Student: The target is an amidase from Actinocatenispora comari, possibly just one domain of it: MSVSYDLAVWEGDQPADGDAAQAAFERLAEAYLEFDGQGHAPRDRIRTYVEALVARHGDLADTASAPWAVGDLITEVHGPIVCLPITSAHAVAISADAARLASEMSLGCFDLQQGRTRSGIGKAGPTG

The starting design is a 63-residue minibinder: SKLEELLSKLDDRAQKGYLFFIKQQLKHMPKEEAERILNDPDLFDKFVEFLYREFIEQRAMFQ

Predicted starting complex, target first:
Amino acid sequence: MSVSYDLAVWEGDQPADGDAAQAAFERLAEAYLEFDGQGHAPRDRIRTYVEALVARHGDLADTASAPWAVGDLITEVHGPIVCLPITSAHAVAISADAARLASEMSLGCFDLQQGRTRSGIGKAGPTG
Amino acid sequence: SKLEELLSKLDDRAQKGYLFFIKQQLKHMPKEEAERILNDPDLFDKFVEFLYREFIEQRAMFQ
């Protein structure tokens, strides 16, 4: 069984610390991610963010090599928030790039597995 | 239960992360498969134990 690595990204202020990030994520998840099969239309900035990721890395709907565990990545966007399901093989590299882009676009970001923000931590891959 | 045992090994923030991780895996599998896991206690225990190991490994990926 293959599992995903999940990085949450949303429209809104970047949280000051991990506790604030977790609280913001929980509010948004309750409001937007707990619906069974009925979503909210993507907001403009989070849509642009996801479209940029698809342009960089592809989409599973178009190529099997895409790093997302689900196809049509945009369907994971609900209102102002996306929870990116990254495949395990790509977890380190893709979560870092996704977090860097979120920071560049002034989006909130929370790493669900690490239990912390990635907005100030996203390094490019190894230096060398 | 197995889930309660595994949760007791995690601090509060990690518990919330692990529970959401379980929910995400169930969301992304075929609905019939998710229902089988949720309705069979032995399958559910094995599923959450597998996911716990994966969650711990994922947390270790960055150090």

What does the site look like?

Tutor: The target offers acidic residues such as Asp6, Asp19, Glu26, Glu34 and Glu76, alongside nonpolar ones such as Val3, Phe25, Cys83 and Leu112. The binder's second helix lies across these, while its fourth meets the target's N-terminal segment and the loop around Gln113. Every structure and binding effect here is a computational prediction, with no experimental measurement behind it.

Student: Would ordering R13K, Q24R and H28F together give me a better predicted binder?

Tutor: Yes, a better one. Binder Gln24 only rests against target Asp6, whereas Arg24 forms salt bridges with Asp6 and Glu76 and hydrogen-bonds to the Cys83 backbone. Phe28 keeps the histidine's packing on target Val70 and Pro85 but loses its hydrogen bond to Glu76. Lys13 still pairs with target Asp19 but no longer reaches Gly18 or Gly115. Arg24 looks helpful, though this candidate cannot apportion credit. All three substitutions enter the working design.

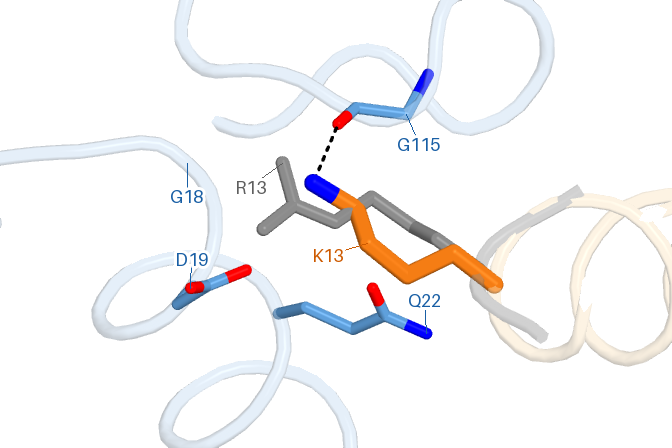
R13K, with the old side chain in gray, the new in orange, and target Gly18, Asp19, Gln22 and Gly115 in blue. Throughout, dashed lines are the polar contacts of just the one model drawn; the text goes by what most predictions agree on, which may be fewer bonds.

Student: Is K13R with F62M predicted to improve on the working design?

Tutor: Yes, an improvement. Arg13 regains target Gly18 and the hydrogen bond to the Gly115 backbone. Met62 covers target Tyr5, Val92 and Gln114 as the phenylalanine does, giving up Arg118. Either substitution could be responsible, and both are carried forward.

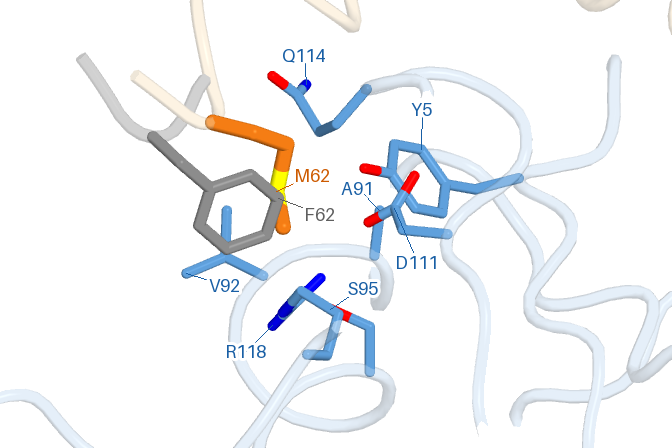
F62M, with target residues including Tyr5, Val92, Gln114 and Arg118.

Student: Does predicted binding survive F50R intact?

Tutor: No, it weakens. Binder Phe50 lies against target Met1 and Val3, while arginine offers only a hydrogen bond to the Met1 backbone. That is probably a poor exchange for nonpolar packing, and Phe50 stays.

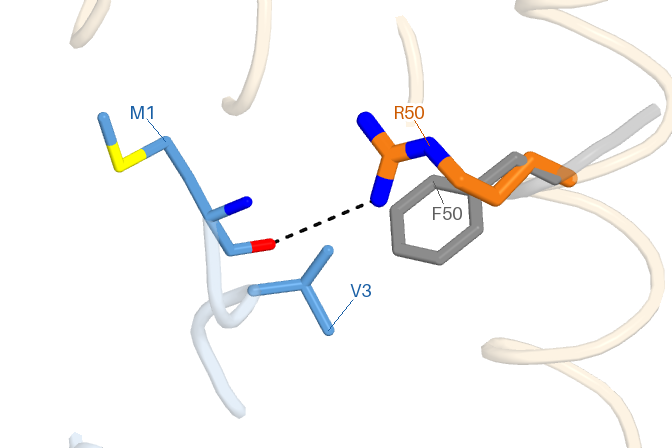
F50R, with target Met1 and Val3.

Student: Would R13A with E54L give me a better binder in the predictions?

Tutor: No, a far worse one. Ala13 just grazes target Gln22, losing the Asp19 salt bridge and the Gly115 hydrogen bond. Leu54 sits on target Val3 as the glutamate does, but binder Phe50 slips off that valine. Losing the arginine is the likelier cause, though it isn't isolated.

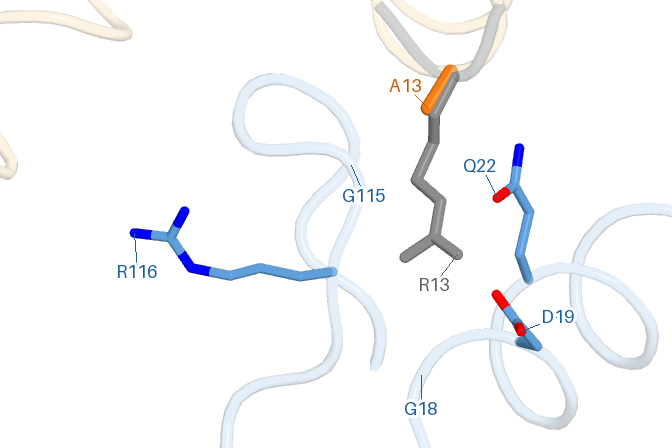
R13A, with target Gly18, Asp19, Gln22, Gly115 and Arg116.

Student: Is the combination of F28Y, L51Y and Q58E a predicted improvement?

Tutor: No, a large step backward. Tyr28 gains a hydrogen bond to target Glu76 but leaves Ser4 and Pro85. Position 51 only brushes target Val3 either way. Glu58 hydrogen-bonds to target Ser88 and Gln113 but loses the Ser4 backbone, as does binder Gln25. Unlike glutamine, a charged glutamate cannot donate a hydrogen bond, which may matter here, but the blame could be shared.

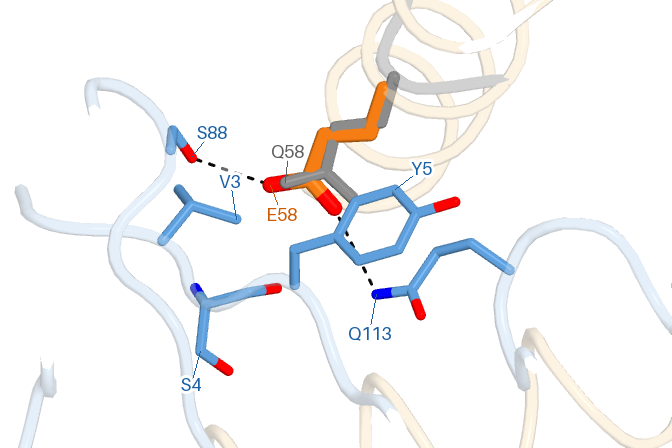
Q58E, with target Val3, Ser4, Tyr5, Ser88 and Gln113.

Student: Does modelled binding hold up under F21Y?

Tutor: No, it weakens. Binder Phe21 rests on target Val3, whereas tyrosine makes only glancing contact with Val3, Ser4, Asp6 and Gln113. The added hydroxyl finds no steady partner and seems to unseat the ring.

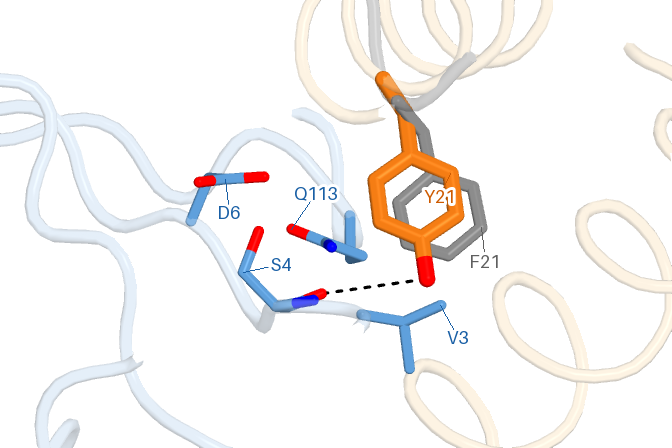
F21Y, with target Val3, Ser4, Asp6 and Gln113.

Student: Would ordering Q25Y with F55T get me a better predicted binder?

Tutor: No, a far worse one. In the working design, binder Gln25 touches target Val3 and hydrogen-bonds to both the side chain and backbone of Ser4, while Phe55 leans on target Gln113. This candidate cannot be placed reliably on the target, so there are no trustworthy new contacts to explain the result.

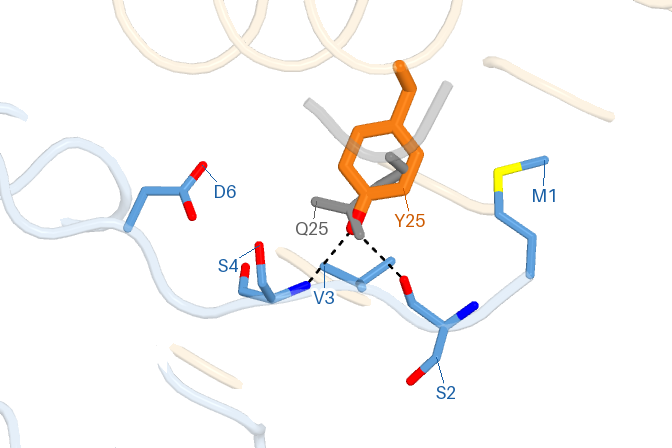
Q25Y, with target Met1, Ser2, Val3, Ser4 and Asp6.

Student: Are R13K, Q58R and M62Q together expected to be an improvement?

Tutor: No, a step backward. Lys13 again keeps target Asp19 and loses Gly115. Arg58 reproduces the glutamine's contacts with target Ser4, Tyr5 and Gln113. Gln62 abandons target Tyr5, Val92 and Gln114 and merely skims Arg116. A polar amide may suit that partly nonpolar patch poorly, although the lysine could also contribute.

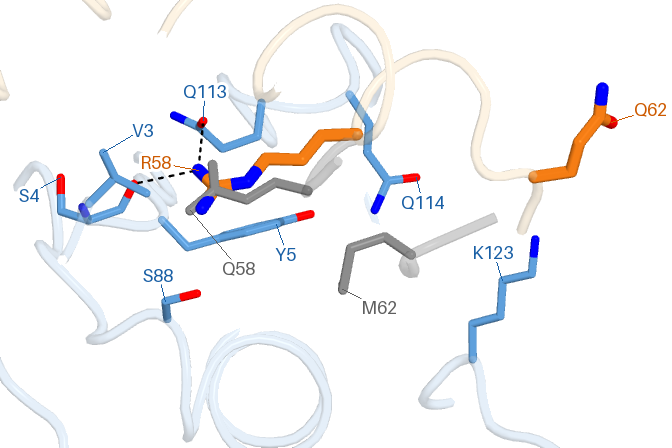
Q58R and M62Q, with target residues including Ser4, Tyr5, Gln113 and Gln114.

Student: Is predicted binding preserved with R24Q?

Tutor: No, it weakens. Gln24 hydrogen-bonds to target Asp6, but the salt bridges to Asp6 and Glu76 disappear, along with the hold on Cys83. This reversion isolates position 24 and supports the idea that arginine contributes to the first candidate's gain.

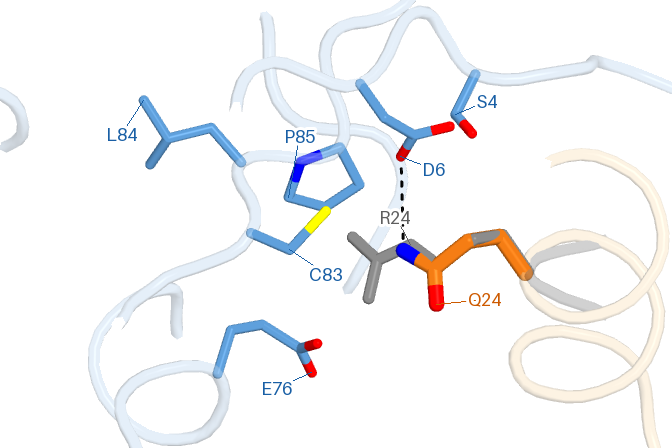
R24Q, with target residues including Asp6, Glu76 and Cys83.

Student: Would F20W give me a better binder, going by the predictions?

Tutor: Yes, a better one. Binder Phe20 contacts target Phe25, Cys83 and Leu112. Tryptophan keeps Phe25 and Leu112, lets go of Cys83, and extends to Ala29 and Glu34. The larger ring apparently fills this surface more fully, even though binder Arg24 loses its salt bridge to Glu76. Trp20 joins the working design.

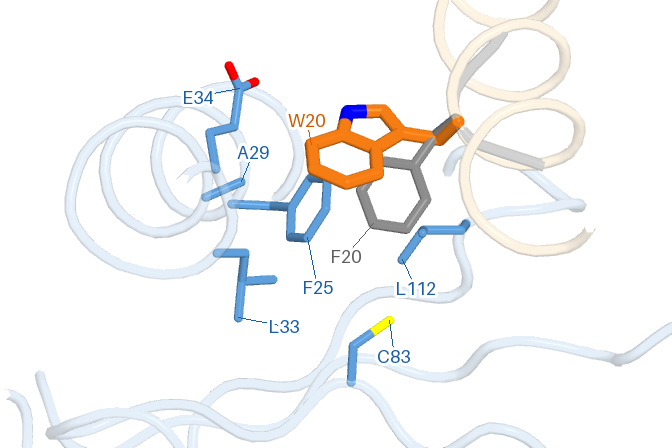
F20W, with target Phe25, Ala29, Leu33, Glu34, Cys83 and Leu112.

Student: Is K16H predicted to improve on that?

Tutor: No, it is a step backward. Binder Lys16 forms a salt bridge with target Glu26. Histidine, shorter and mostly neutral, hardly reaches Gln22 or Glu26, so the lost charge pair is the probable cost.

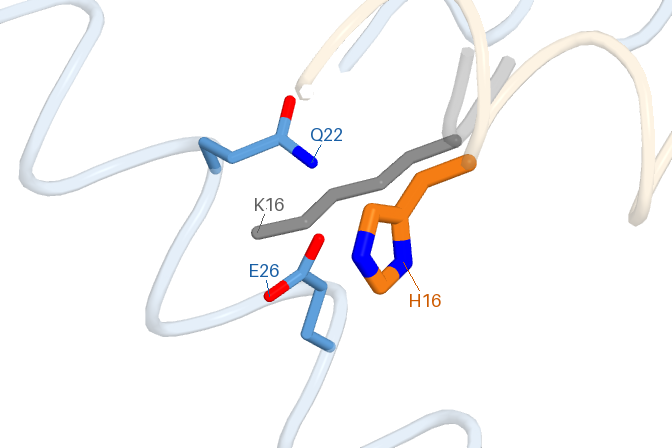
K16H, with target Gln22 and Glu26.

Student: Does computed binding survive R24F?

Tutor: No, it weakens greatly. Phe24 finds nonpolar company in target Phe25, Leu33, Cys83 and Leu112, but forfeits the Asp6 salt bridge and the bond to the Cys83 backbone. Binder Trp20 also loses Leu112, and Lys27 loses Glu76. The new packing appears unable to replace those interactions.

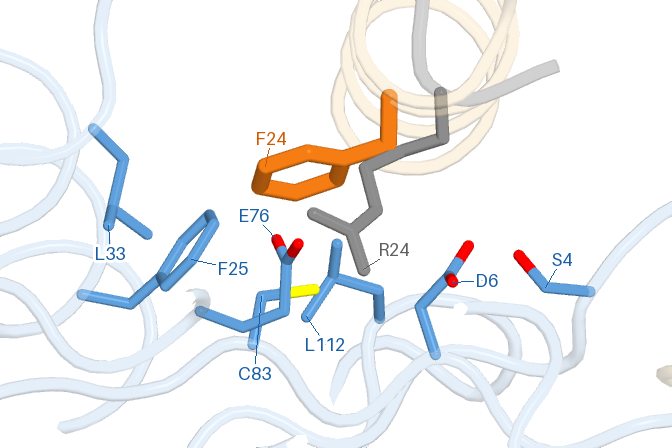
R24F, with target residues including Asp6, Phe25, Cys83 and Leu112.

Student: Would ordering K16F, L51F and E57Y together give me a better predicted binder?

Tutor: No, a worse one. Phe16 trades the salt bridge for packing against target Gln22, Phe25, Glu26, Phe110 and Leu112. Phe51 settles onto target Val3, but binder Gln25, Phe50 and Glu54 all come off it. Position 57 has no lasting target contact before or after. The lost charge pair would fit the K16H result, though the rearrangement around Val3 could also be responsible.

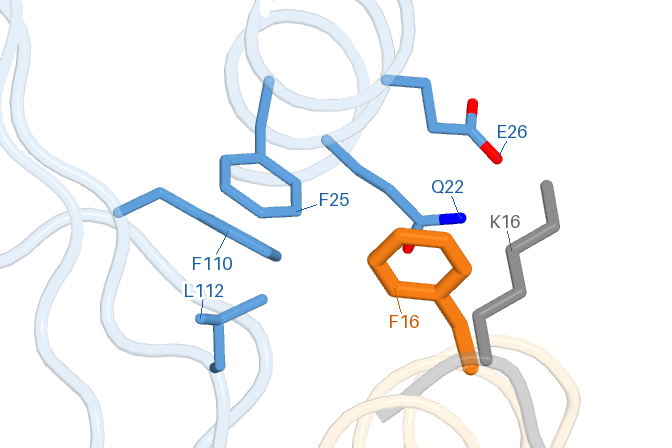
K16F, with target Gln22, Phe25, Glu26, Phe110 and Leu112.

Student: Is R24I a predicted improvement on the working design?

Tutor: No, a large step backward. Ile24 touches target Cys83, but its side chain can neither pair with Asp6 nor hydrogen-bond to the backbone. As with phenylalanine, binder Trp20 loses Leu112 and Lys27 loses Glu76, suggesting that arginine also helps position its neighbors.

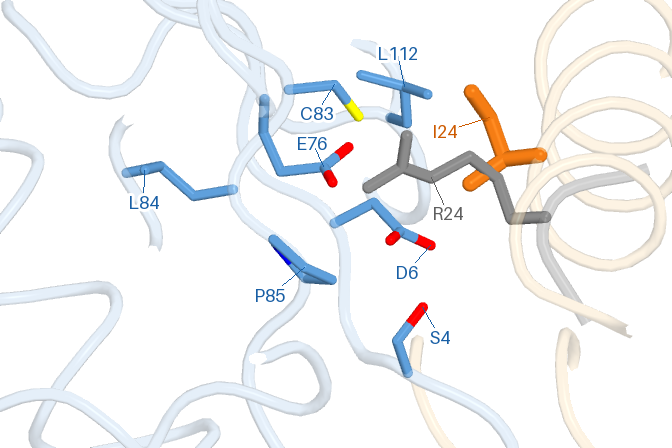
R24I, with target residues including Asp6, Glu76, Cys83 and Leu112.

Student: Does modelled binding come through F21Y with L51K intact?

Tutor: No, it weakens sharply. Tyr21 again makes only faint contacts, where phenylalanine now rests on target Val3 and Gln113. Position 51 goes from brushing target Val3 to brushing Met1, and binder Gln25 loses Val3 and the Ser4 backbone. The drop exceeds that of F21Y alone, so lysine may add harm, although the working design has changed between the two.

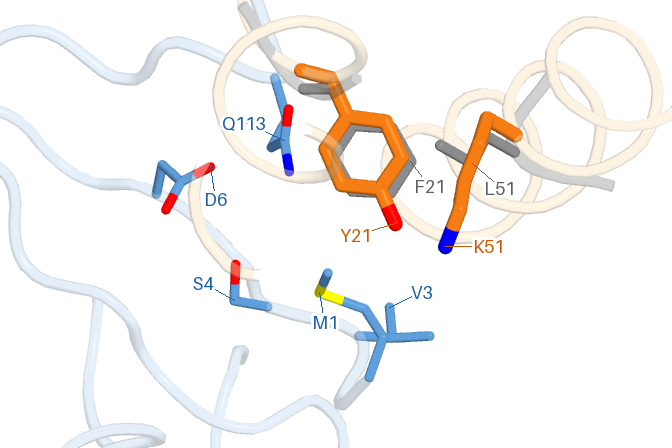
F21Y and L51K, with target Met1, Val3, Ser4, Asp6 and Gln113.

Student: Would R24D give me a better predicted binder than I have now?

Tutor: No, a far worse one. Asp24 puts a negative charge beside target Asp6, replacing a salt bridge with likely repulsion. It also loses the hydrogen bond to the Cys83 backbone.

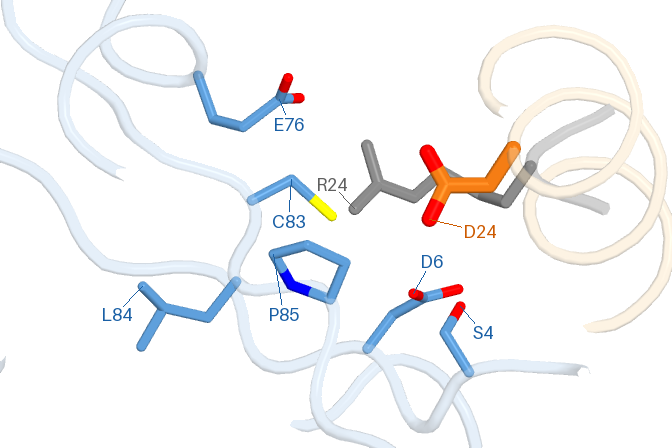
R24D, with target residues including Asp6, Glu76 and Cys83.

Student: Is R24S expected to be an improvement?

Tutor: No, a large step backward. Ser24 hydrogen-bonds to target Asp6 but has no charge and falls short of Cys83, while binder Trp20 loses Leu112. Being polar does not seem to be enough here.

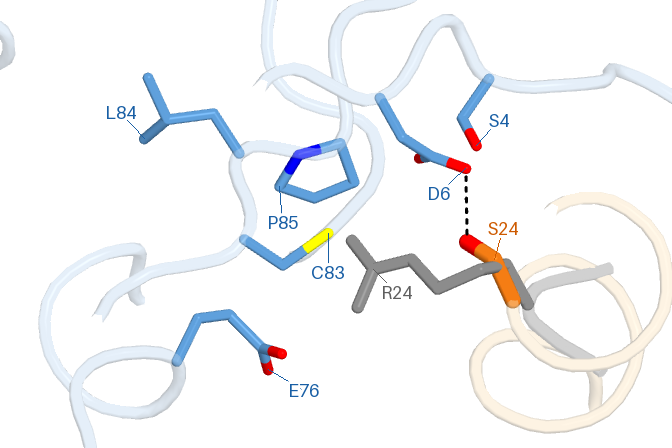
R24S, with target residues including Asp6, Glu76 and Cys83.

Student: Which design comes out best overall?

Tutor: The working design carrying F20W, Q24R, H28F and F62M, with position 13 back at its original arginine. It is predicted to bind far better than the starting design, with a confidently modelled interface. Its sequence is: SKLEELLSKLDDRAQKGYLWFIKRQLKFMPKEEAERILNDPDLFDKFVEFLYREFIEQRAMMQ

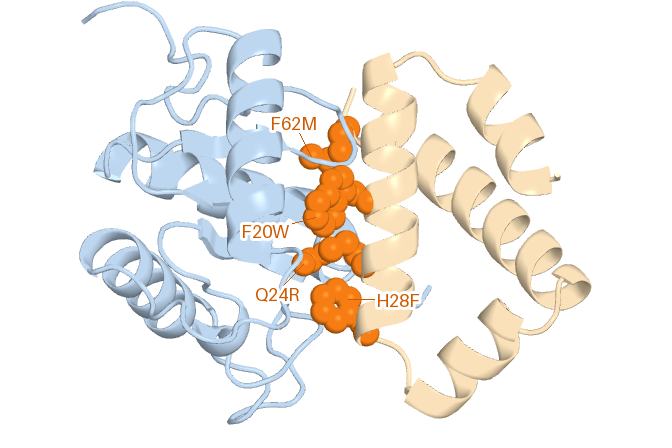
The final complex, with the target in pale blue, the binder in pale orange, and side chains that differ from the start as orange spheres.

Student: So what does this target want from a binder?

Tutor: The predictions favor long, positively charged side chains along the binder's second helix. The clearest case is Arg24, which bridges target Asp6 and the Cys83 backbone and outperforms every replacement tried. Lys16 is favored opposite target Glu26, and probably Arg13 opposite Asp19. Lys23 and Lys27 pair with target Glu34 and Glu76, though neither is varied.

Among the nonpolar positions, they favor Trp20 over target Phe25 and Leu112, and Phe21 and Phe50 against Val3. Phe28 on target Val70 and Pro85, and Met62 on Tyr5 and Val92, belong to improved candidates but are never tested alone. Binder Gln25 and Gln58 hydrogen-bond to the target's Ser4 backbone, and candidates that lose those bonds fare badly.

The predictions argue against neutral or acidic residues at binder position 24, a hydroxyl on the ring at 21, and arginine at 50. They also discourage trading the salt bridges at 16 and 24 for aromatic packing, however extensive it looks.